# Fitting antibody loops to a CRM domain-containing protein

The surface covered by this antibody Fv was a patch of helices and short, glycine-containing loops, with hydrophobic side chains lying among polar and charged ones. It belonged to a CRM domain-containing protein from Desulfurococcaceae, and the sequence used may represent a single domain. All structures were computer models, and their effects on binding were predicted rather than measured.

Target sequence: MRKKERKVGEVLSEPARVRLGKNGINENVLNEIKRHLDEEKIIKVKVLKSLIKMGYEVNQVAEEVASALNAEIIDVRGHTFTLRSKPKRS

Starting antibody: VH: QVQLQQWGAGLLKPSETLSLTCGVYGESVRRSLRSWVRQPPGKRLEWIGEINLKGNPTYHPSLKSRVTISLDMSKNQFSLNLTSVTAADTAVYFCARSDLFIGMALDPWGQGTLVTVSS VL: DIQMTQSPSFVSASVGDRVTITCRASQGIPNNLAWYQQKPGKAPKLVIYAASKLASGVPSRFSGSGSGTEFTLTISSLQPEDFATYYCQHFDGLYSFGQGTKLEIK

Backbone model:
Amino acid sequence: MRKKERKVGEVLSEPARVRLGKNGINENVLNEIKRHLDEEKIIKVKVLKSLIKMGYEVNQVAEEVASALNAEIIDVRGHTFTLRSKPKRS
Amino acid sequence: QVQLQQWGAGLLKPSETLSLTCGVYGESVRRSLRSWVRQPPGKRLEWIGEINLKGNPTYHPSLKSRVTISLDMSKNQFSLNLTSVTAADTAVYFCARSDLFIGMALDPWGQGTLVTVSS
Amino acid sequence: DIQMTQSPSFVSASVGDRVTITCRASQGIPNNLAWYQQKPGKAPKLVIYAASKLASGVPSRFSGSGSGTEFTLTISSLQPEDFATYYCQHFDGLYSFGQGTKLEIK
Repeated sequence: MRKKERKVGEVLSEPARVRLGKNGINENVLNEIKRHLDEEKIIKVKVLKSLIKMGYEVNQVAEEVASALNAEIIDVRGHTFTLRSKPKRS
Repeated sequence: QVQLQQWGAGLLKPSETLSLTCGVYGESVRRSLRSWVRQPPGKRLEWIGEINLKGNPTYHPSLKSRVTISLDMSKNQFSLNLTSVTAADTAVYFCARSDLFIGMALDPWGQGTLVTVSS
Repeated sequence: DIQMTQSPSFVSASVGDRVTITCRASQGIPNNLAWYQQKPGKAPKLVIYAASKLASGVPSRFSGSGSGTEFTLTISSLQPEDFATYYCQHFDGLYSFGQGTKLEIK
């Protein structure tokens, strides 16, 4: 049974569920994010300082992750971004 | 699709400076980290260093005192300088892109440049 | 430093054979292990990333598996174009390559 859909305000006030670091973004990380999106519809992701120090911008990372997962970016602040699953027909 | 092409002088005398350039096509040179890797004849691949999106390099400790990697944003290129070469620096040199979305694997690579240091 | 050791160093095989190459890390690593194919006079080409994922344009006869300290590359039905040297690679802020496995035609 899936957990009830979370409100945006609750997710934005909580710690990020997934952290992106120096080992890069691969299918395992993307699948973890997608699992959270499928179950709770919203996920907050943190971009670790190790990526920021390399010169990656949080917006850039958010756009690429959202595109890969066909998800909507609903917030970008500090070193985090929040994704929401797009509506489905069913 | 991203492509890398590299150039530079392939024959050096001892004590000279190796200088190679890698052109980046299909994206900005600042989009990803850029690496240099070398391969001595018959030996394994050896990572030299990289330069990040801000233009800050990281070098392998064994080469740090002699190596410089730089970005040229206006030409969309990055370069390798290795000073005080010896015969031990004879190798094929490759530029490569470190790709965040494939776990920092190296893809694509440049075509390679054989650098020979005469004895 | 994490050392990457490949075995075997050399494989002699025929077209159609199944070949398995092993890469061992000196300590446990995340699944950010890659495999490269290199033919003489050419640049390495990415075959597998994240231990098990096919790179773009790589035939499905290639597969990767493993975790922790032991990783494998398998070619299920060897083709003439697969004869090459294969390298594993790990990244943890520095890049470390295995010594290579040369795959030759019998």

Numbering runs sequentially along each chain, with antibody residues marked VH or VL. Initially, VH L100 and F101 in CDR-H3 lay against target I25, while CDR-H2 met target M54, G55 and Y56. VH R31 formed a salt bridge with target E64, and VL touched target N23, N26 and E27. Each mutant was built from the current lead, the best design so far, and compared with it.

## 1. VH N52->G/F101->L

VH N52->G/F101->L ranked far worse than the starting design. VH N52 had hydrogen-bonded to the backbone of target K53 and touched M54, while VH F101 had rested on target I25 and E64. The mutant could not be placed reliably, leaving the effect of each smaller side chain unclear.

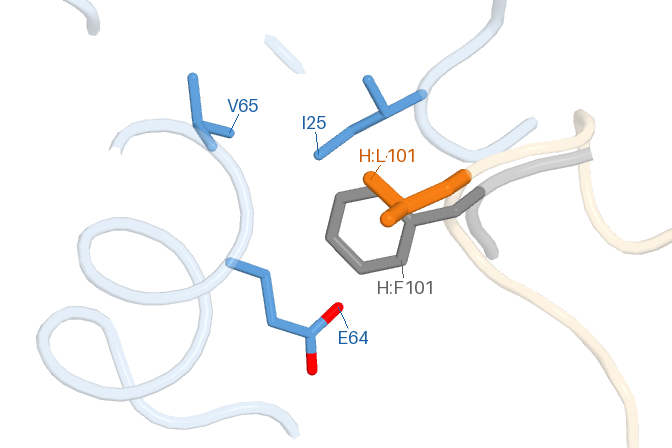
VH F101->L beside target I25, E64 and V65, with the old side chain gray, the new one orange and the target blue. Dashes in these pictures mark polar contacts in a single prediction; some don't hold up in repeat predictions, and the text doesn't count them.

## 2. VH N52->S/F101->L

VH N52->S/F101->L was also predicted to be severely damaging, and the starting design remained the current lead. Serine can hydrogen-bond, though with less reach than asparagine, but no dependable pose emerged. Because both mutants shared the leucine, the loss could not be assigned to VH position 52 alone.

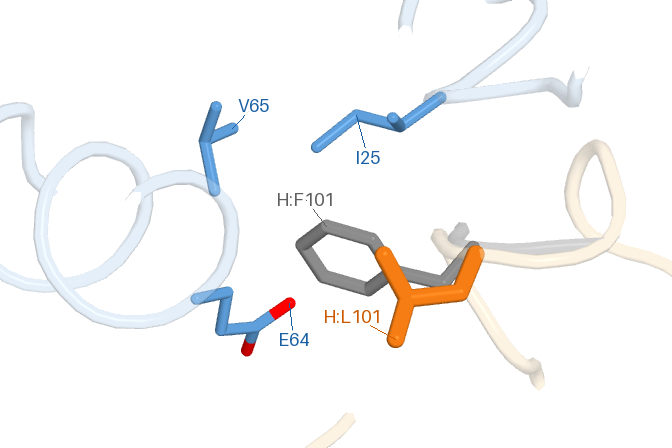
VH F101->L near target I25, E64 and V65.

## 3. VH M104->F and VL F91->Y

With VH M104->F and VL F91->Y, the modelled interface improved, and both substitutions were carried forward. The methionine had only grazed target K22, N23 and G24, whereas phenylalanine settled against K22, G24, L51, M54 and Y56. Its broad ring plausibly suited this partly hydrophobic surface.

VL position 91 stayed marginal, shifting from target K22 and N23 to M54. Hydrogen bonds from VH I102 to target I25 and from VL N32 to target N23 disappeared, suggesting that added packing could outweigh them, although neither substitution was tested alone.

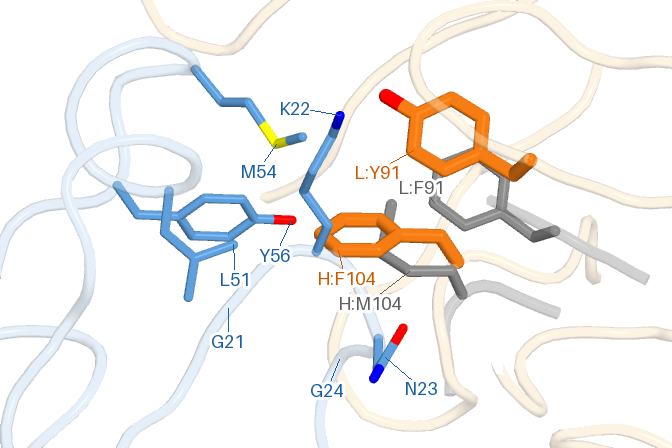
VH M104->F and VL F91->Y with target K22, N23, G24, L51, M54 and Y56.

## 4. VH N56->S and VL K53->F

The mutant carrying VH N56->S and VL K53->F ranked better and became the current lead. VH position 56 had no consistent target contact in either form. In CDR-L2, the lysine's hydrogen bond to target N28 gave way to phenylalanine packing across N26, E27 and N28, a reminder that rings can lie against polar residues too. VH L100 also gained contact with target V61 and a backbone hydrogen bond to Y56. Any of these changes may have helped the pair.

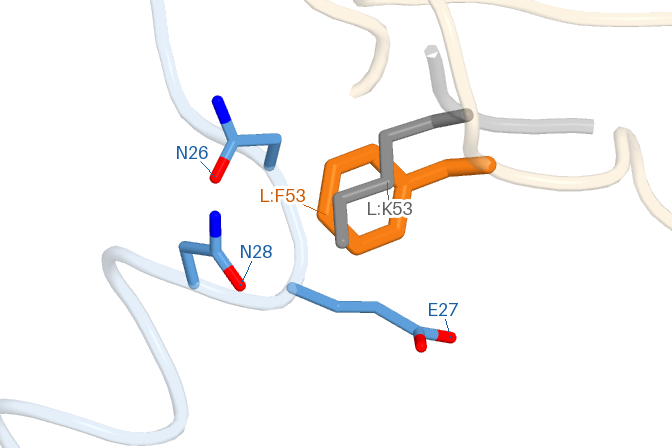
VL K53->F alongside target N26, E27 and N28.

## 5. VH L53->V/L100->V/G103->Y

VH L53->V/L100->V/G103->Y ranked far below the current lead. VH L53 had touched target G55 and Y56, and VH L100 had nestled among target G24, I25, L51, Y56 and V61. Valine might have fallen short of these partners, while tyrosine might have crowded the target loop that VH G103 had skimmed. Without a reliable pose, both ideas remained conjecture.

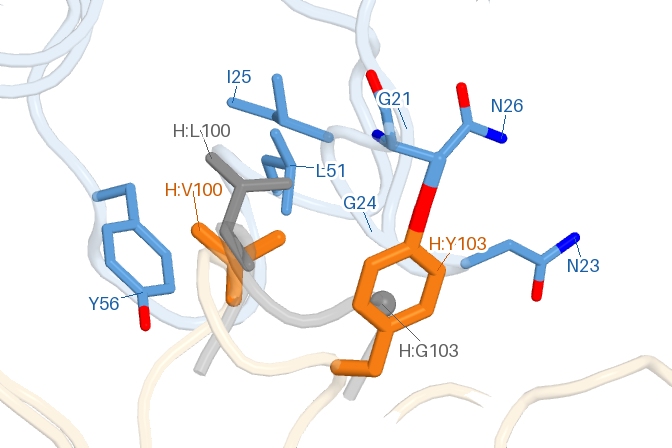
VH L100->V/G103->Y among target N23, G24, I25, N26, L51 and Y56.

## 6. VH R31->E/L100->W/F104->W

The modelled interface deteriorated sharply under VH R31->E/L100->W/F104->W. VH E31 made a backbone hydrogen bond to target Q60, but the salt bridge to E64 was gone, and the reversed charge may have been repelled. Both tryptophans kept most earlier partners but lost target G24. New contacts, including VH W100 with target L20 and a hydrogen bond from VH W104 to the target K22 backbone, apparently did not compensate.

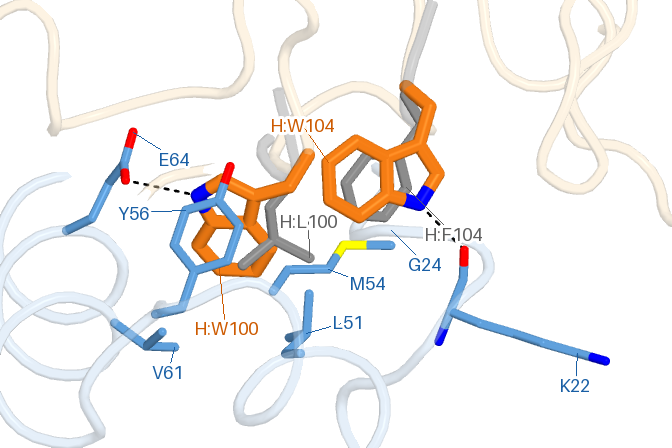
VH L100->W/F104->W with target K22, G24, L51, M54, Y56 and V61.

## 7. VH L33->F/L53->Y/G103->Y

Introducing aromatic rings through VH L33->F/L53->Y/G103->Y was predicted to be highly damaging. Both leucines had leaned on target Y56, and the glycine had lain near N23, G24 and I25. The mutant's placement was uncertain, perhaps because these sites could not accommodate so much added bulk.

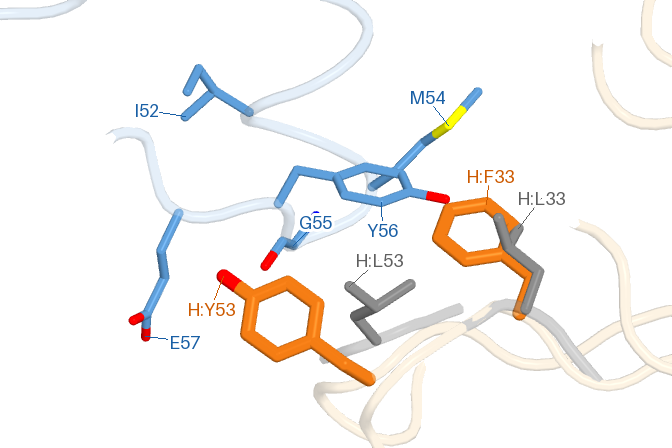
VH L33->F/L53->Y, overlaid on the earlier design's pose, near target M54, G55 and Y56.

## 8. VH L33->D/I102->Q/G103->Y

VH L33->D/I102->Q/G103->Y ranked much worse. Aspartate put a charge where leucine had met target Y56, while glutamine replaced an isoleucine that only brushed target I25. Like the earlier mutants containing VH Y103, this one had no trustworthy pose, casting suspicion on the tyrosine without isolating it.

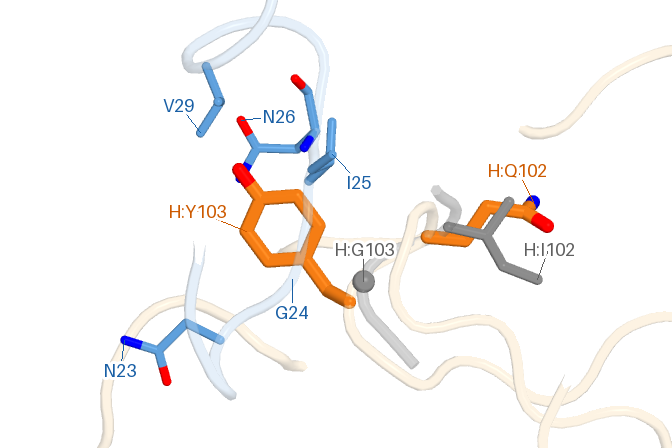
VH I102->Q/G103->Y, superimposed on the earlier design's pose, beside target N23, G24, I25, N26 and V29.

## 9. VH L53->P/L100->I

VH L53->P/L100->I ranked worse, though less drastically. Proline, which lacks a backbone NH, kept contact with target G55 but lost Y56 and the backbone hydrogen bond with M54. Isoleucine held on to target G24, I25 and L51 but no longer engaged Y56 or V61, hinting that branching mattered as well as hydrophobicity. Extra packing elsewhere, including VH F101 against target L30, did not rescue the pair.

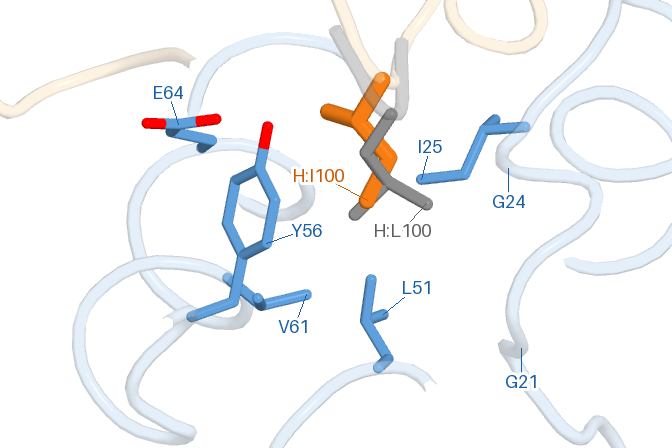
VH L100->I amid target G24, I25, L51, Y56 and V61.

## 10. VH L53->D/G103->R

The prediction for VH L53->D/G103->R was severely damaging. Charged residues replaced the leucine on target G55 and Y56 and the glycine beside N23, G24 and I25. Burying charge is costly and arginine needs room, but the complex was too uncertain to confirm either explanation.

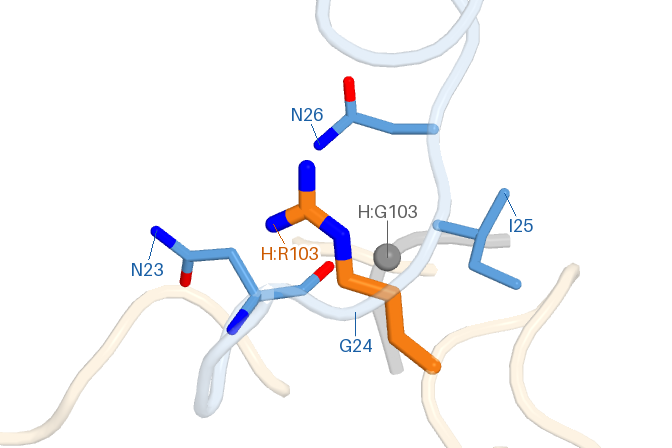
VH G103->R next to target N23, G24, I25 and N26.

## 11. VH F104->S and VL F53->K

Combining VH F104->S with the reversion VL F53->K made the modelled interface deteriorate greatly. Serine merely grazed target K22, giving up the ring's contacts with G24, L51, M54 and Y56. Lysine retained target E27 but lost N26 and N28. VL Y49 also left target N26, and VH L100 left target V61. The pattern suggested that the rings, taken together, had supplied valuable packing.

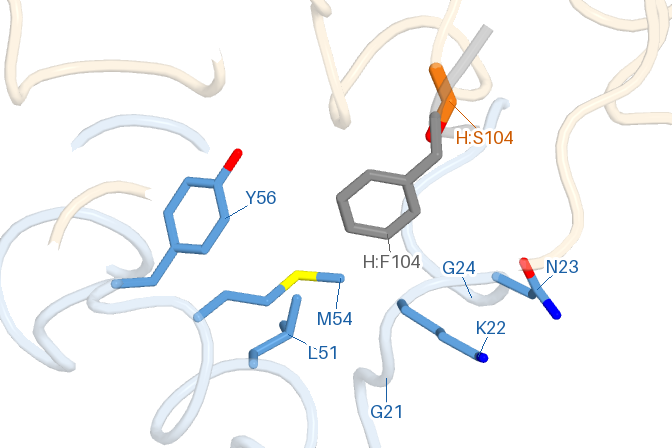
VH F104->S facing target K22, G24, L51, M54 and Y56.

## 12. VH S98->E/D99->S/I102->Y

VH S98->E/D99->S/I102->Y was predicted to be advantageous, and all three substitutions entered the current lead. Their own contacts did not explain why: VH positions 98 and 102 still only brushed target Y56 and I25, respectively, and VH S99 had no lasting contact.

Elsewhere, VH R31 gained packing and a backbone hydrogen bond with target Q60, and VH L33 reached target M54. VH L100 lost target V61 and its hydrogen bond to Y56. The substitutions may have acted indirectly, by adjusting the shape of CDR-H3.

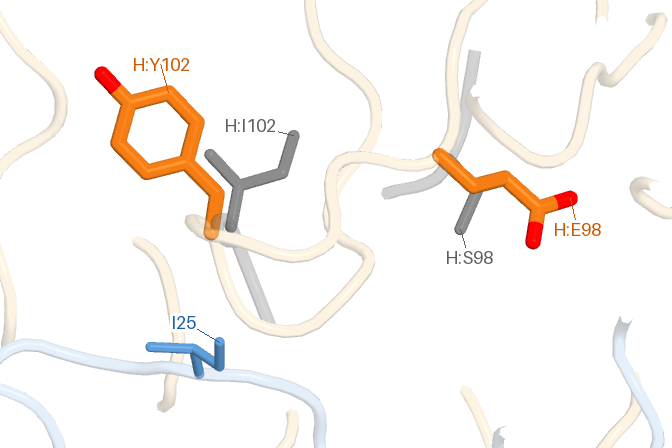
VH S98->E/I102->Y shown with target I25.

## 13. VH F101->L and VL F53->M

VH F101->L together with VL F53->M ranked worse than the current lead. VH F101 had by now spanned target I25, L30, E64, V65 and A68, of which leucine kept only I25. Methionine preserved target E27 and N28 but missed N26. Although VH Y102 gained a backbone hydrogen bond with target I25, hydrophobicity alone seemed a poor substitute for the breadth of the rings.

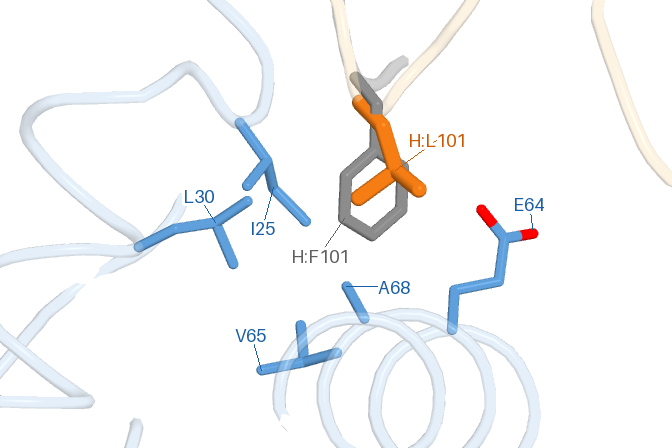
VH F101->L opposite target I25, L30, E64, V65 and A68.

## 14. VH L33->I/E98->D/F104->W

After VH L33->I/E98->D/F104->W, the modelled interface deteriorated steeply. Isoleucine kept target M54 but lost Y56, and VH position 98 remained peripheral. Tryptophan retained all of phenylalanine's partners and added a hydrogen bond to the target K22 backbone, while target N26 passed from VL F53 to VL A50. These modest shifts did not account for so large a drop.

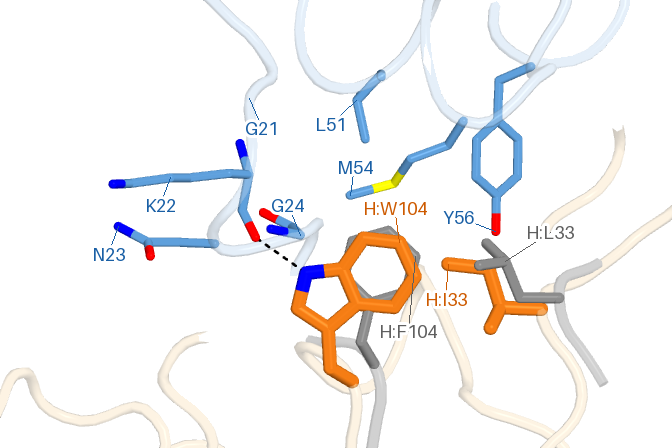
VH L33->I/F104->W with target K22, N23, G24, L51, M54 and Y56.

## 15. VH L33->H/L100->I/F104->S

VH L33->H/L100->I/F104->S fell far behind the current lead in the ranking. Each replaced residue had touched target Y56, along with L51, M54 or both. No convincing pose was found, possibly because so much of the hydrophobic cover over that patch changed at once.

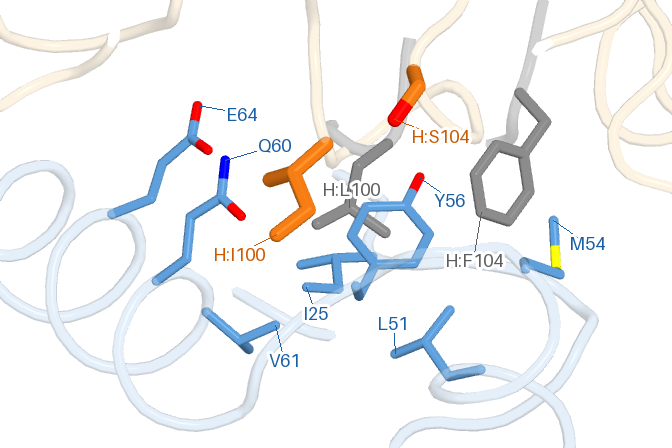
VH L100->I/F104->S near target I25, L51, M54, Y56 and V61.

## 16. VH R31->K/N52->I

VH R31->K/N52->I was predicted to be strongly damaging. The contacts offered little explanation: lysine preserved the salt bridge to target E64 and the backbone hydrogen bond to Q60, shifting its packing from Q60 to E64, and isoleucine still touched target M54. The asparagine may have helped shape CDR-H2, which would also fit the glycine and serine mutants.

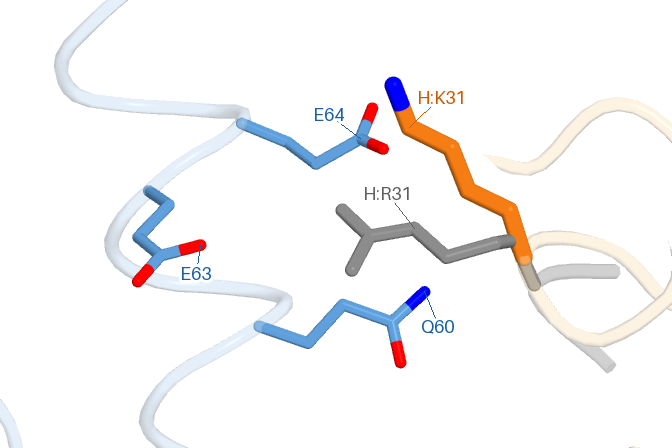
VH R31->K beside target Q60, E63 and E64.

## 17. VH S32->D/G103->M

VH S32->D/G103->M ranked far worse, leaving the current lead in place. Aspartate turned a glancing contact with target Y56 into a hydrogen bond. Methionine kept glycine's backbone hydrogen bond with target I25 and added packing against N23 and N26. However, VH F101 lost target A68 and VH F104 lost target K22, so the new contacts may have come at the price of displacing CDR-H3.

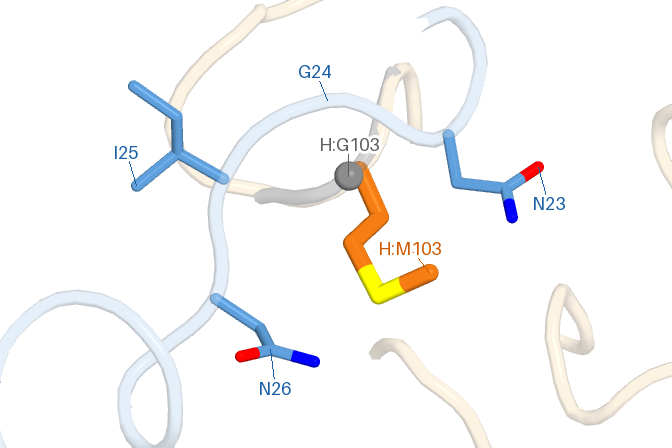
VH G103->M alongside target N23, G24, I25 and N26.

## The final design

Mutant 12 was the overall best and ranked far better than the start. It carried VH N56->S/S98->E/D99->S/I102->Y/M104->F and VL K53->F/F91->Y, accumulated through mutants 3, 4 and 12, and its interface was predicted with confidence.

Final antibody: VH: QVQLQQWGAGLLKPSETLSLTCGVYGESVRRSLRSWVRQPPGKRLEWIGEINLKGSPTYHPSLKSRVTISLDMSKNQFSLNLTSVTAADTAVYFCARESLFYGFALDPWGQGTLVTVSS VL: DIQMTQSPSFVSASVGDRVTITCRASQGIPNNLAWYQQKPGKAPKLVIYAASFLASGVPSRFSGSGSGTEFTLTISSLQPEDFATYYCQHYDGLYSFGQGTKLEIK

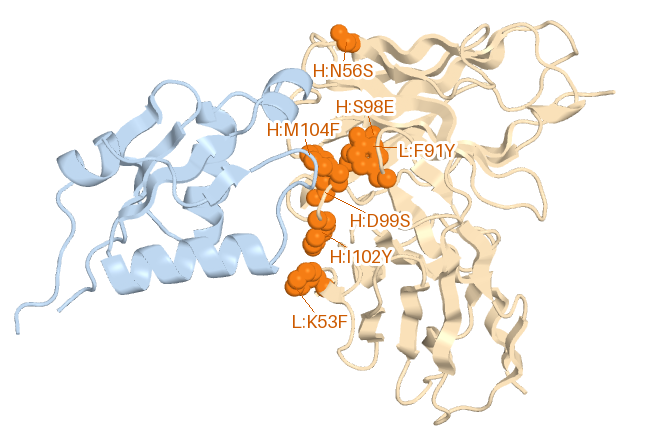
The whole final complex, with the target pale blue, the antibody pale orange and side chains that differ from the start as orange spheres.

## What this target wants from a binder

The predictions favored a hydrophobic CDR-H3 with closely fitted shapes. That meant leucine at VH 100 against target G24, I25, L51 and Y56, phenylalanine at VH 101 against target I25, L30, E64, V65 and A68, and phenylalanine at VH 104 bridging the target's K22–G24 loop to L51, M54 and Y56. Glycine was preferred at VH 103, which joined VH L100 in backbone hydrogen bonding with target I25.

Around that core, the models favored leucines at VH 33 and 53 over target M54–Y56, asparagine at VH 52, arginine at VH 31 opposite target E64, and an aromatic ring at VL 53 across target N26–N28. Positions with little direct contact, namely VH 56, 98, 99 and 102 and VL 91, accepted change.

Because substitutions always came in groups, these individual preferences remain inferences. On that footing, the predictions argued against bulk at VH 103, negative charge at VH 31, 33 or 53, reshaping the interface leucines, shrinking the contacting phenylalanines, and enlarging VH 100 or 104 to tryptophan. Well-fitted packing generally appeared to count for more than an extra hydrogen bond.